The target was a DUF4145 domain-containing protein. Its site combined a largely hydrophobic helical surface with an exposed strand, against which a 63-residue minibinder laid its first helix and a strand of its own.

Target: MLTTADFIGPSSQDEFVRALETEDIIGCVLRLHLHVEELLAVLLNSSITTEIAKIITVPQNFSHKVQLATAFGMPVEMGLAALDLNGLRNKLGHRLGHQLKREDVSSFAEQVDAVREVLFASVPSVMVSAIELYSTGSGKRQFGEGDPIWDFKITAGLLYGWMLGYLAERGCLIQTA

Starting binder: LPVWFMQFMLHIAAFKLKGAGIIDLEELEELLDEIDEFFDELADDPDFDYPEHNMTFYFDPSQ

Modelled complex:
Amino acid sequence: MLTTADFIGPSSQDEFVRALETEDIIGCVLRLHLHVEELLAVLLNSSITTEIAKIITVPQNFSHKVQLATAFGMPVEMGLAALDLNGLRNKLGHRLGHQLKREDVSSFAEQVDAVREVLFASVPSVMVSAIELYSTGSGKRQFGEGDPIWDFKITAGLLYGWMLGYLAERGCLIQTA
Amino acid sequence: LPVWFMQFMLHIAAFKLKGAGIIDLEELEELLDEIDEFFDELADDPDFDYPEHNMTFYFDPSQ
Repeated sequence: MLTTADFIGPSSQDEFVRALETEDIIGCVLRLHLHVEELLAVLLNSSITTEIAKIITVPQNFSHKVQLATAFGMPVEMGLAALDLNGLRNKLGHRLGHQLKREDVSSFAEQVDAVREVLFASVPSVMVSAIELYSTGSGKRQFGEGDPIWDFKITAGLLYGWMLGYLAERGCLIQTA
Repeated sequence: LPVWFMQFMLHIAAFKLKGAGIIDLEELEELLDEIDEFFDELADDPDFDYPEHNMTFYFDPSQ
């Protein structure tokens, strides 16, 4: 999992989409958190050259990855959105039965929309976006339909997409043989 | 690259053209439809060995 090619392989992307398909909100949040963490690791592995690696290693902790990625030039808005997701994961991971609150999803959506504003300002807001997960059979699901789980899936999915787009523009997604 | 991500980046590119004034709303709507149709046709083409097209994000062009 330390090379761009190992990360972008078909198996990893199937797991990301299956994470979005997860009906159990606790499982969905935990799995999407892992996928966002993998993107942070990709950025850090691309940024830490052999010489820098003599002093700096990729941290194990999610928040430390965000801090170091920000130091290597990751937009602050992206880091704030990732930290918000980390906060949701911590709440749900520590307390069985803790439900995802609508206000948490709304706050998270605002943070993710700030990422869009900085990177892809011409694209419409997260709050007017939709997703279709073909295997679920649920059809097109629009942000704001009233189900906070689907609002979360759209928001987290777009965060992942914006981060992947950022990595592509930065040149971190170059596959090697 | 995943199929959903290639489609996603083309959607972003289409919106950038609209934002720059290179195309108008009607042209944006047509371009988005052409992009979506291309990926639908590609997913159904037995001659191409592409990764599964298992999701799509949608952005409202009227925004």

All structures and effects on binding were computed, and none was measured. Each round edited the parent, the best design so far. Edited residues are the binder's, and the partners they touch are the target's.

Round 1 made N54Y, where the asparagine had touched V17 and paired its backbone with Y134. Computed binding went up, and this became the parent. The tyrosine kept the pairing and leaned against Y134, while binder H53 moved onto V17 and R18. That exchange of partners probably helped.

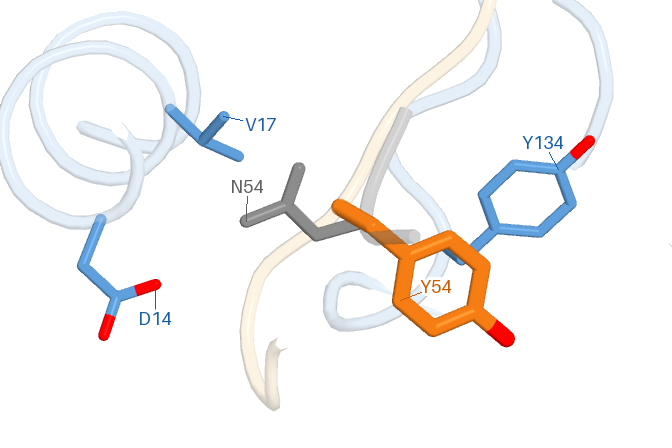
N54Y near target D14, V17 and Y134, with the old side chain gray, the new one orange and target residues blue. In every panel, a dashed line is a polar contact in that particular model; a bond that most other predictions lack is treated as absent in the text.

Round 2 tried L1D/F8I/E52D. L1 had grazed target I8, binder F8 had lain against L158, G161 and W162, and E52 had made a backbone hydrogen bond to S135. Computed binding fell sharply. The isoleucine only brushed W162, and D52 sat near the like-charged D14, so both lost packing and repulsion may have contributed.

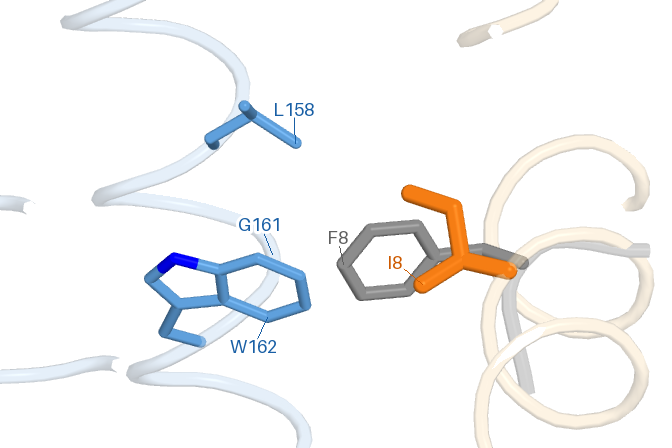
F8I with target L158, G161 and W162.

In round 3, K16I/D60N replaced a lysine salt-bridged to E169 and an aspartate at the fringe of P124 and V128. Computed binding was essentially unchanged, and the parent stayed. I16 skimmed F120 and S122, and N60 met V128. The salt bridge seemed dispensable.

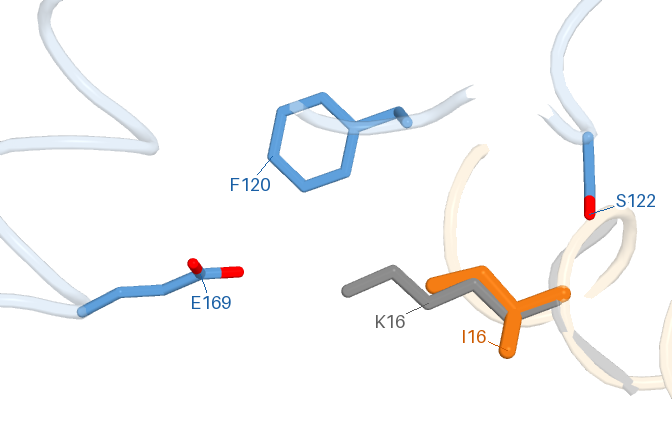
K16I with target F120, S122 and E169.

Round 4 brought H53M/T56Y. H53 had touched V17 and hydrogen-bonded to R18 and E21, while T56 paired with E132 and hydrogen-bonded to Y134. The pair was computed to be unfavorable. Both new side chains lay against Y134, and although the backbone pairing survived, the other hydrogen bonds went, a plausible cost.

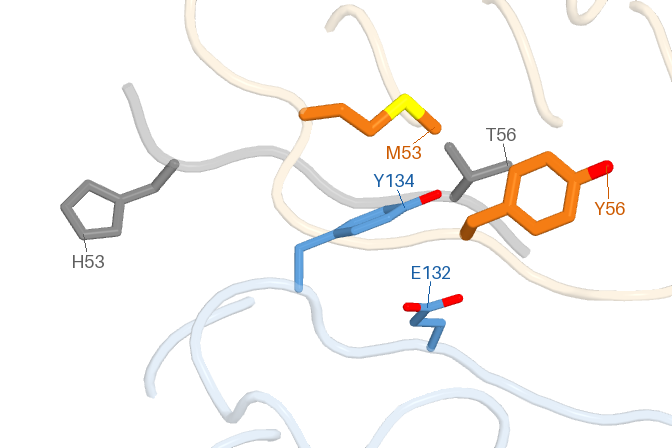
H53M/T56Y with target E132 and Y134, the old binder laid onto the new pose.

F5M/F8Y/Q63W, in round 5, altered F5 over L164 and G165, F8 beside W162, and Q63 against P124 and V128. Computed binding dropped steeply. Y8 hydrogen-bonded to W162 and W63 added S125, but M5 slid from G165 to G161 and binder I12 lost W162. The helix may have seated less well.

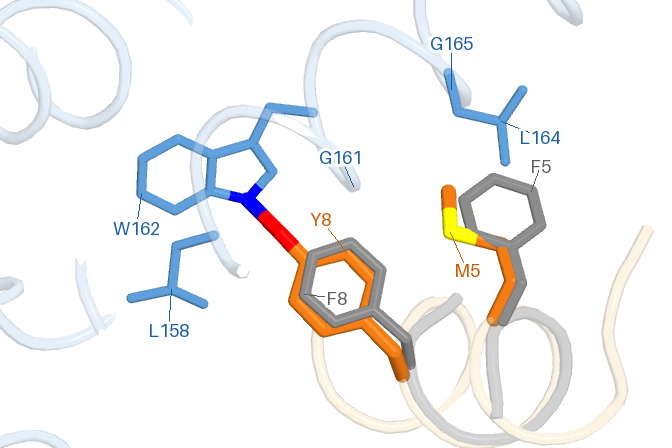
F8Y and F5M with target L158, G161, W162, L164 and G165.

Round 6 combined K16E/Y58W, changing the lysine at E169 and a tyrosine that lay over A130 and K140 and hydrogen-bonded to E132 and Y134. The combination was computed to be favorable and was carried forward. E16 only skirted L119, F120 and S122, while W58 kept all but the Y134 bond. The broader indole may have covered the strand better, though the contacts gave no clear explanation.

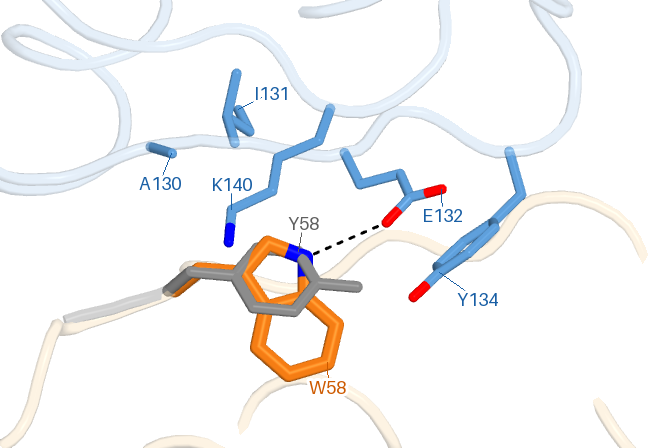
Y58W with target A130, I131, E132, Y134 and K140.

Round 7 tested F15N/E16I, where F15 had covered S122, V123 and P124 and E16 was peripheral. Computed binding went down. N15 reached only V123, and I16 grazed S122. Since isoleucine at 16 had been tolerated earlier, losing the ring over this loop was the likelier cause.

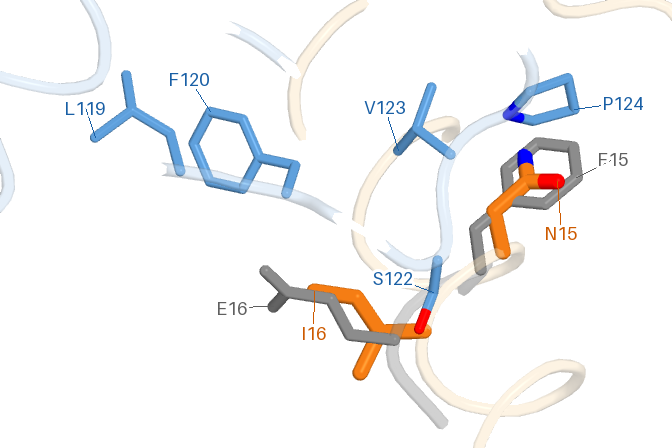
F15N/E16I with target L119, F120, S122, V123 and P124.

For round 8, M55L/F57V changed two strand residues: M55 had touched target F16, V17, L20 and L133, and F57 had touched I131, G157 and L158. The result was computed to be unfavorable. L55 traded L20 and L133 for I131, and V57 retained only L158. Valine was probably too short for the space, although its effect was not isolated.

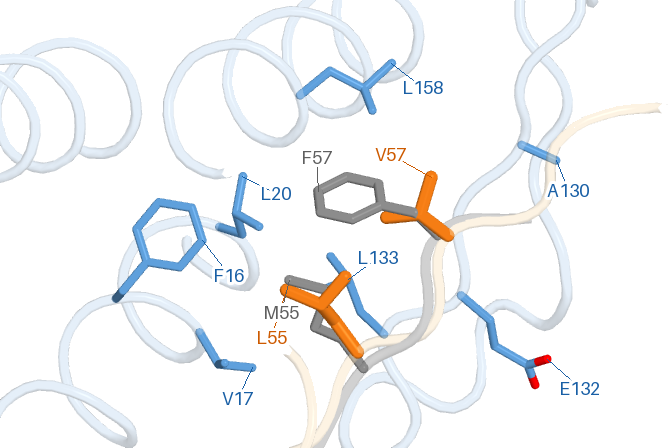
M55L/F57V with target F16, V17, L20, A130, E132, L133 and L158.

Round 9 added hydroxyls with F8Y/F15Y/F59Y. F8 had sat by W162, F15 on the S122–P124 loop, and F59 among V123, P124, S129, L158 and W162. Computed binding went far down. Y8 again bonded to W162, but Y15 lost S122, and Y59 lost L158 and W162. These close, greasy quarters apparently had little room for polar tips.

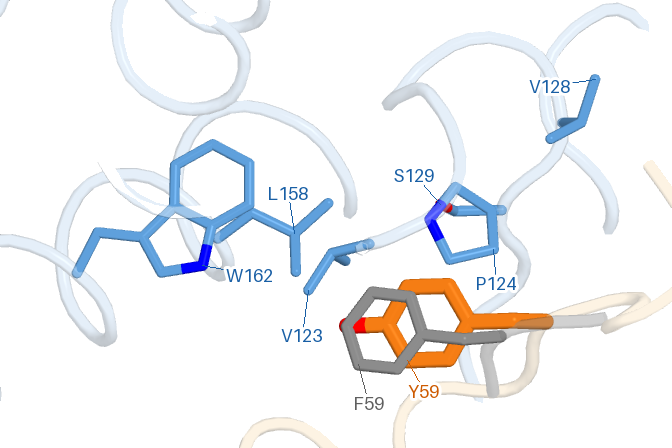
F59Y with target V123, P124, V128, S129, L158 and W162.

In round 10 came F5Y/M9F/M55Q. F5 and M9 had both touched G165, and M55 the patch around L20. The set was computed to be strongly unfavorable. Y5 kept its partners, F9 hardly reached G165, and Q55 lost target F16. An amide among V17, L20 and L133 may have been costly to bury.

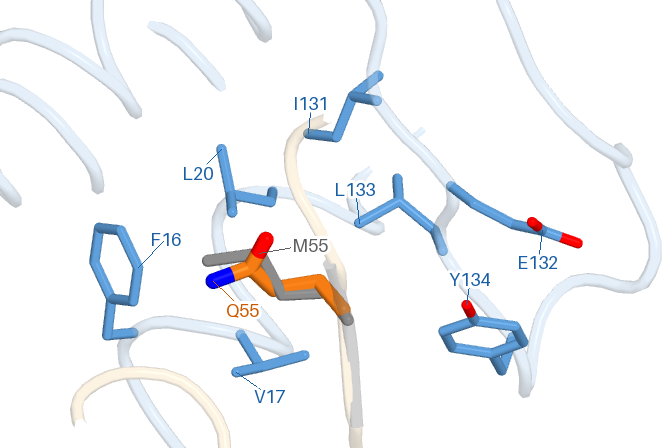
M55Q with target F16, V17, L20 and I131–Y134.

Round 11 made G19L/H53Q/Y54M. G19 had been near S122, H53 against D14, V17, R18 and E21, and Y54 against Y134. A large fall in computed binding followed. L19 gained S122, but Q53 swung to Y134 and M54 to D14 and V17. This roughly reversed the exchange of round 1, perhaps explaining the loss.

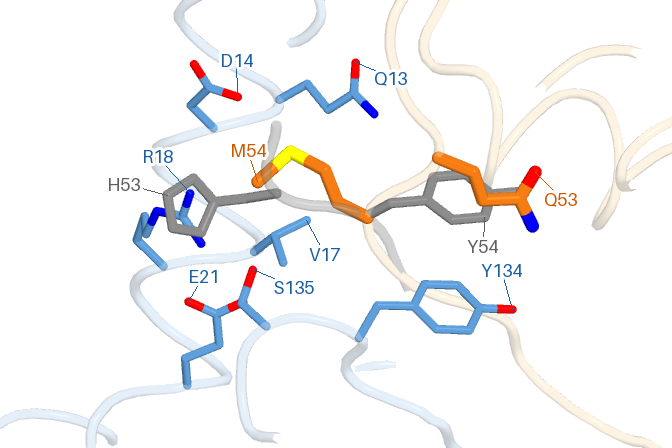
Y54M and H53Q with target D14, V17, R18, E21 and Y134.

Round 12 tried F5Y/E16M/P51T, with F5 over L164 and G165, E16 close to F120, and P51 just reaching Q13 and D14. Computed binding declined steeply. Y5 hydrogen-bonded to the G165 backbone, M16 met F120, and T51 grazed D14. Binder I12 lost W162 and binder H53 lost V17, suggesting disturbance of both helix and loop.

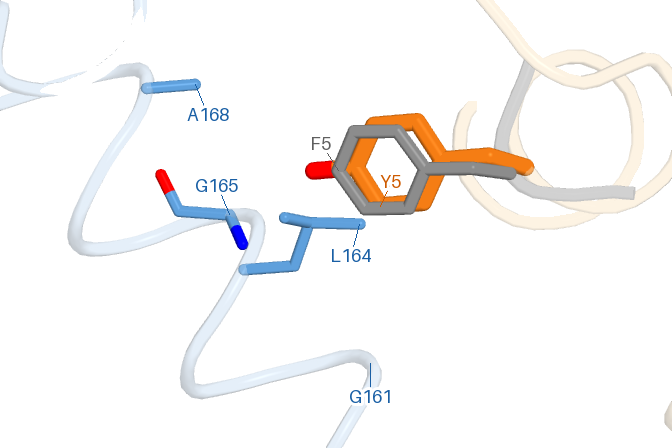
F5Y with target G161, L164, G165 and A168.

W4T/F5L/I12V made up round 13. W4 had spanned target F16, Y160, G161 and L164, F5 had covered L164 and G165, and I12 had met F120, V123 and W162. Together they were computed to be highly unfavorable. V12 kept its partners and L5 touched target I8 and L164, but T4 reached only Q13. The smaller side chains probably left much of the hydrophobic surface bare.

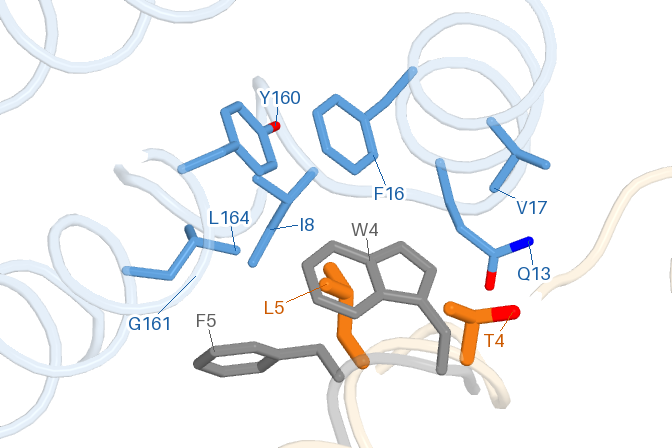
W4T and F5L with target I8, Q13, F16, Y160, G161 and L164.

Round 14 paired E16A/F57W, at the peripheral glutamate and the ring against I131, G157 and L158. Computed binding decreased. A16 only brushed S122, and W57 added I154 while binder W58 lost its bond to E132. The larger ring may have crowded the strand.

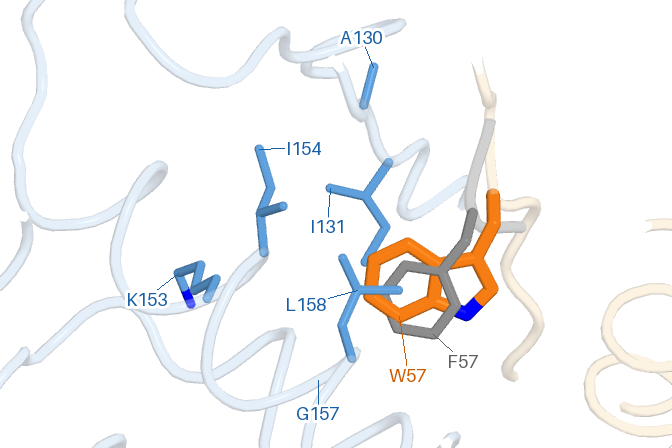
F57W with target I131, I154, G157 and L158.

Round 15 made F5H alone, at the ring over L164 and G165. It was computed to be unfavorable. The histidine hydrogen-bonded to the G161 backbone but left G165, and binder W4 lost L164. Glycine leaves a flat patch on a helix, which likely suited a nonpolar ring better.

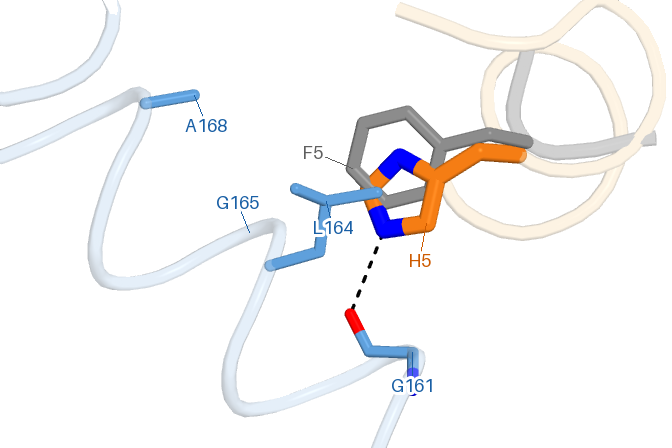
F5H with target G161, L164, G165 and A168.

Round 16 tested F8Y/F57L/D60Y. F8 and F57 had shared L158, and D60 had scarcely reached P124. Computed binding went down a long way. Y8 bonded to L158 and W162, L57 kept its partners, and Y60 gained V128, A130 and K140. As in every design with F8Y, binder I12 lost W162, hinting that the hydroxyl displaced the helix.

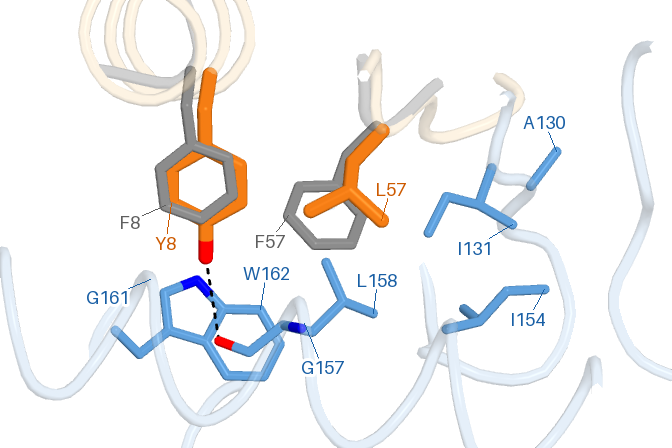
F57L and F8Y with target I131, G157, L158, G161 and W162.

In round 17, P2W/E16Q/G19R changed a proline against target I8 and Q13 and two residues bordering S122. Computed binding slipped below the parent's. W2 hydrogen-bonded to the backbone of target I8 and G9, Q16 stayed marginal, and R19 met A121 and S122. These added contacts did not explain the decline.

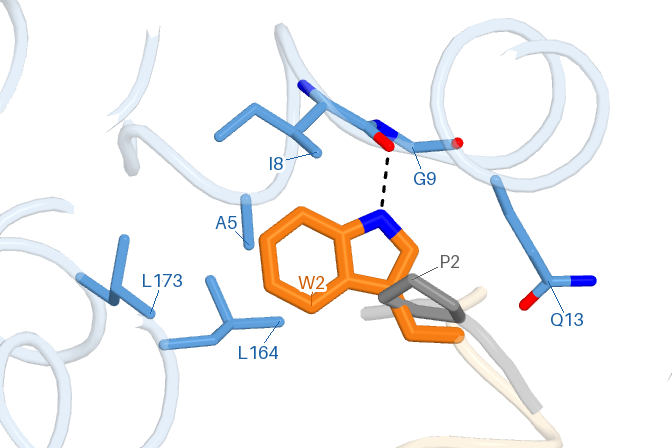
P2W with target I8, G9, Q13 and L164.

Round 18 brought Y54T/M55L/Q63M. Y54 had lain against Y134, M55 against target F16, V17, L20 and L133, and Q63 against P124 and V128. Computed binding went up, and the edits were kept. T54 and M63 preserved those partners, while L55 held only V17 and L133. Threonine's strand preference or methionine's greasier chain may have helped, but neither was isolated. The gain also pointed to F57V as the likelier liability in round 8.

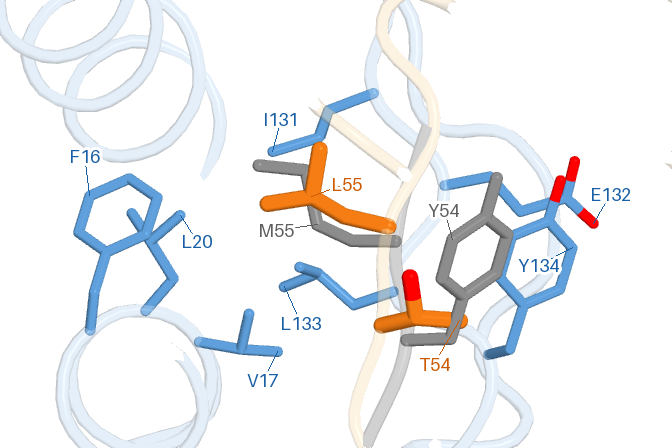
M55L and Y54T with target F16, V17, L20 and I131–Y134.

That design was the best overall, with computed binding far above the start and a confidently predicted interface. Its net edits were K16E/N54T/M55L/Y58W/Q63M.

Final binder: LPVWFMQFMLHIAAFELKGAGIIDLEELEELLDEIDEFFDELADDPDFDYPEHTLTFWFDPSM

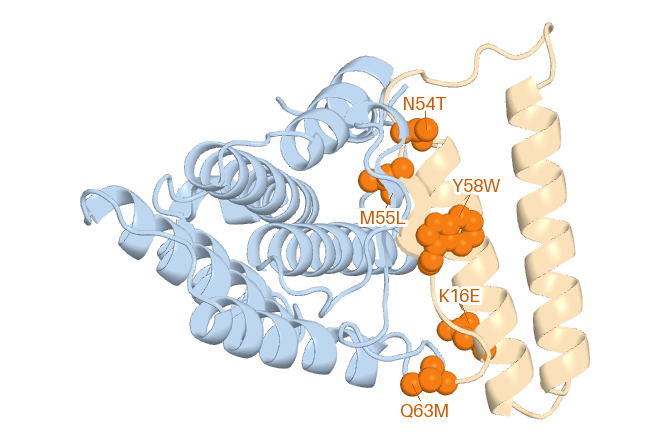
The final complex, target pale blue and binder pale orange, with side chains that differ from the start as orange spheres.

The predictions favored large hydrophobic side chains on the binder's first helix: W4, F5 and F8 over the target's G161–G165 surface, and I12 and F15 toward V123. On the binder's strand and following loop, they favored backbone pairing with target A130, E132 and Y134, a nonpolar residue at 55, phenylalanine at 57 and 59, and tryptophan at 58. Binder H53 did best facing R18 and E21, with threonine or tyrosine at 54 and T56 against Y134. Binder position 16 needed no salt bridge.

Designs that shrank the aromatic anchors, gave them polar groups, enlarged F57 or replaced H53 all had lower computed binding, though most carried several edits at once. New hydrogen bonds did not rescue predicted binding where the hydrophobic fit had suffered.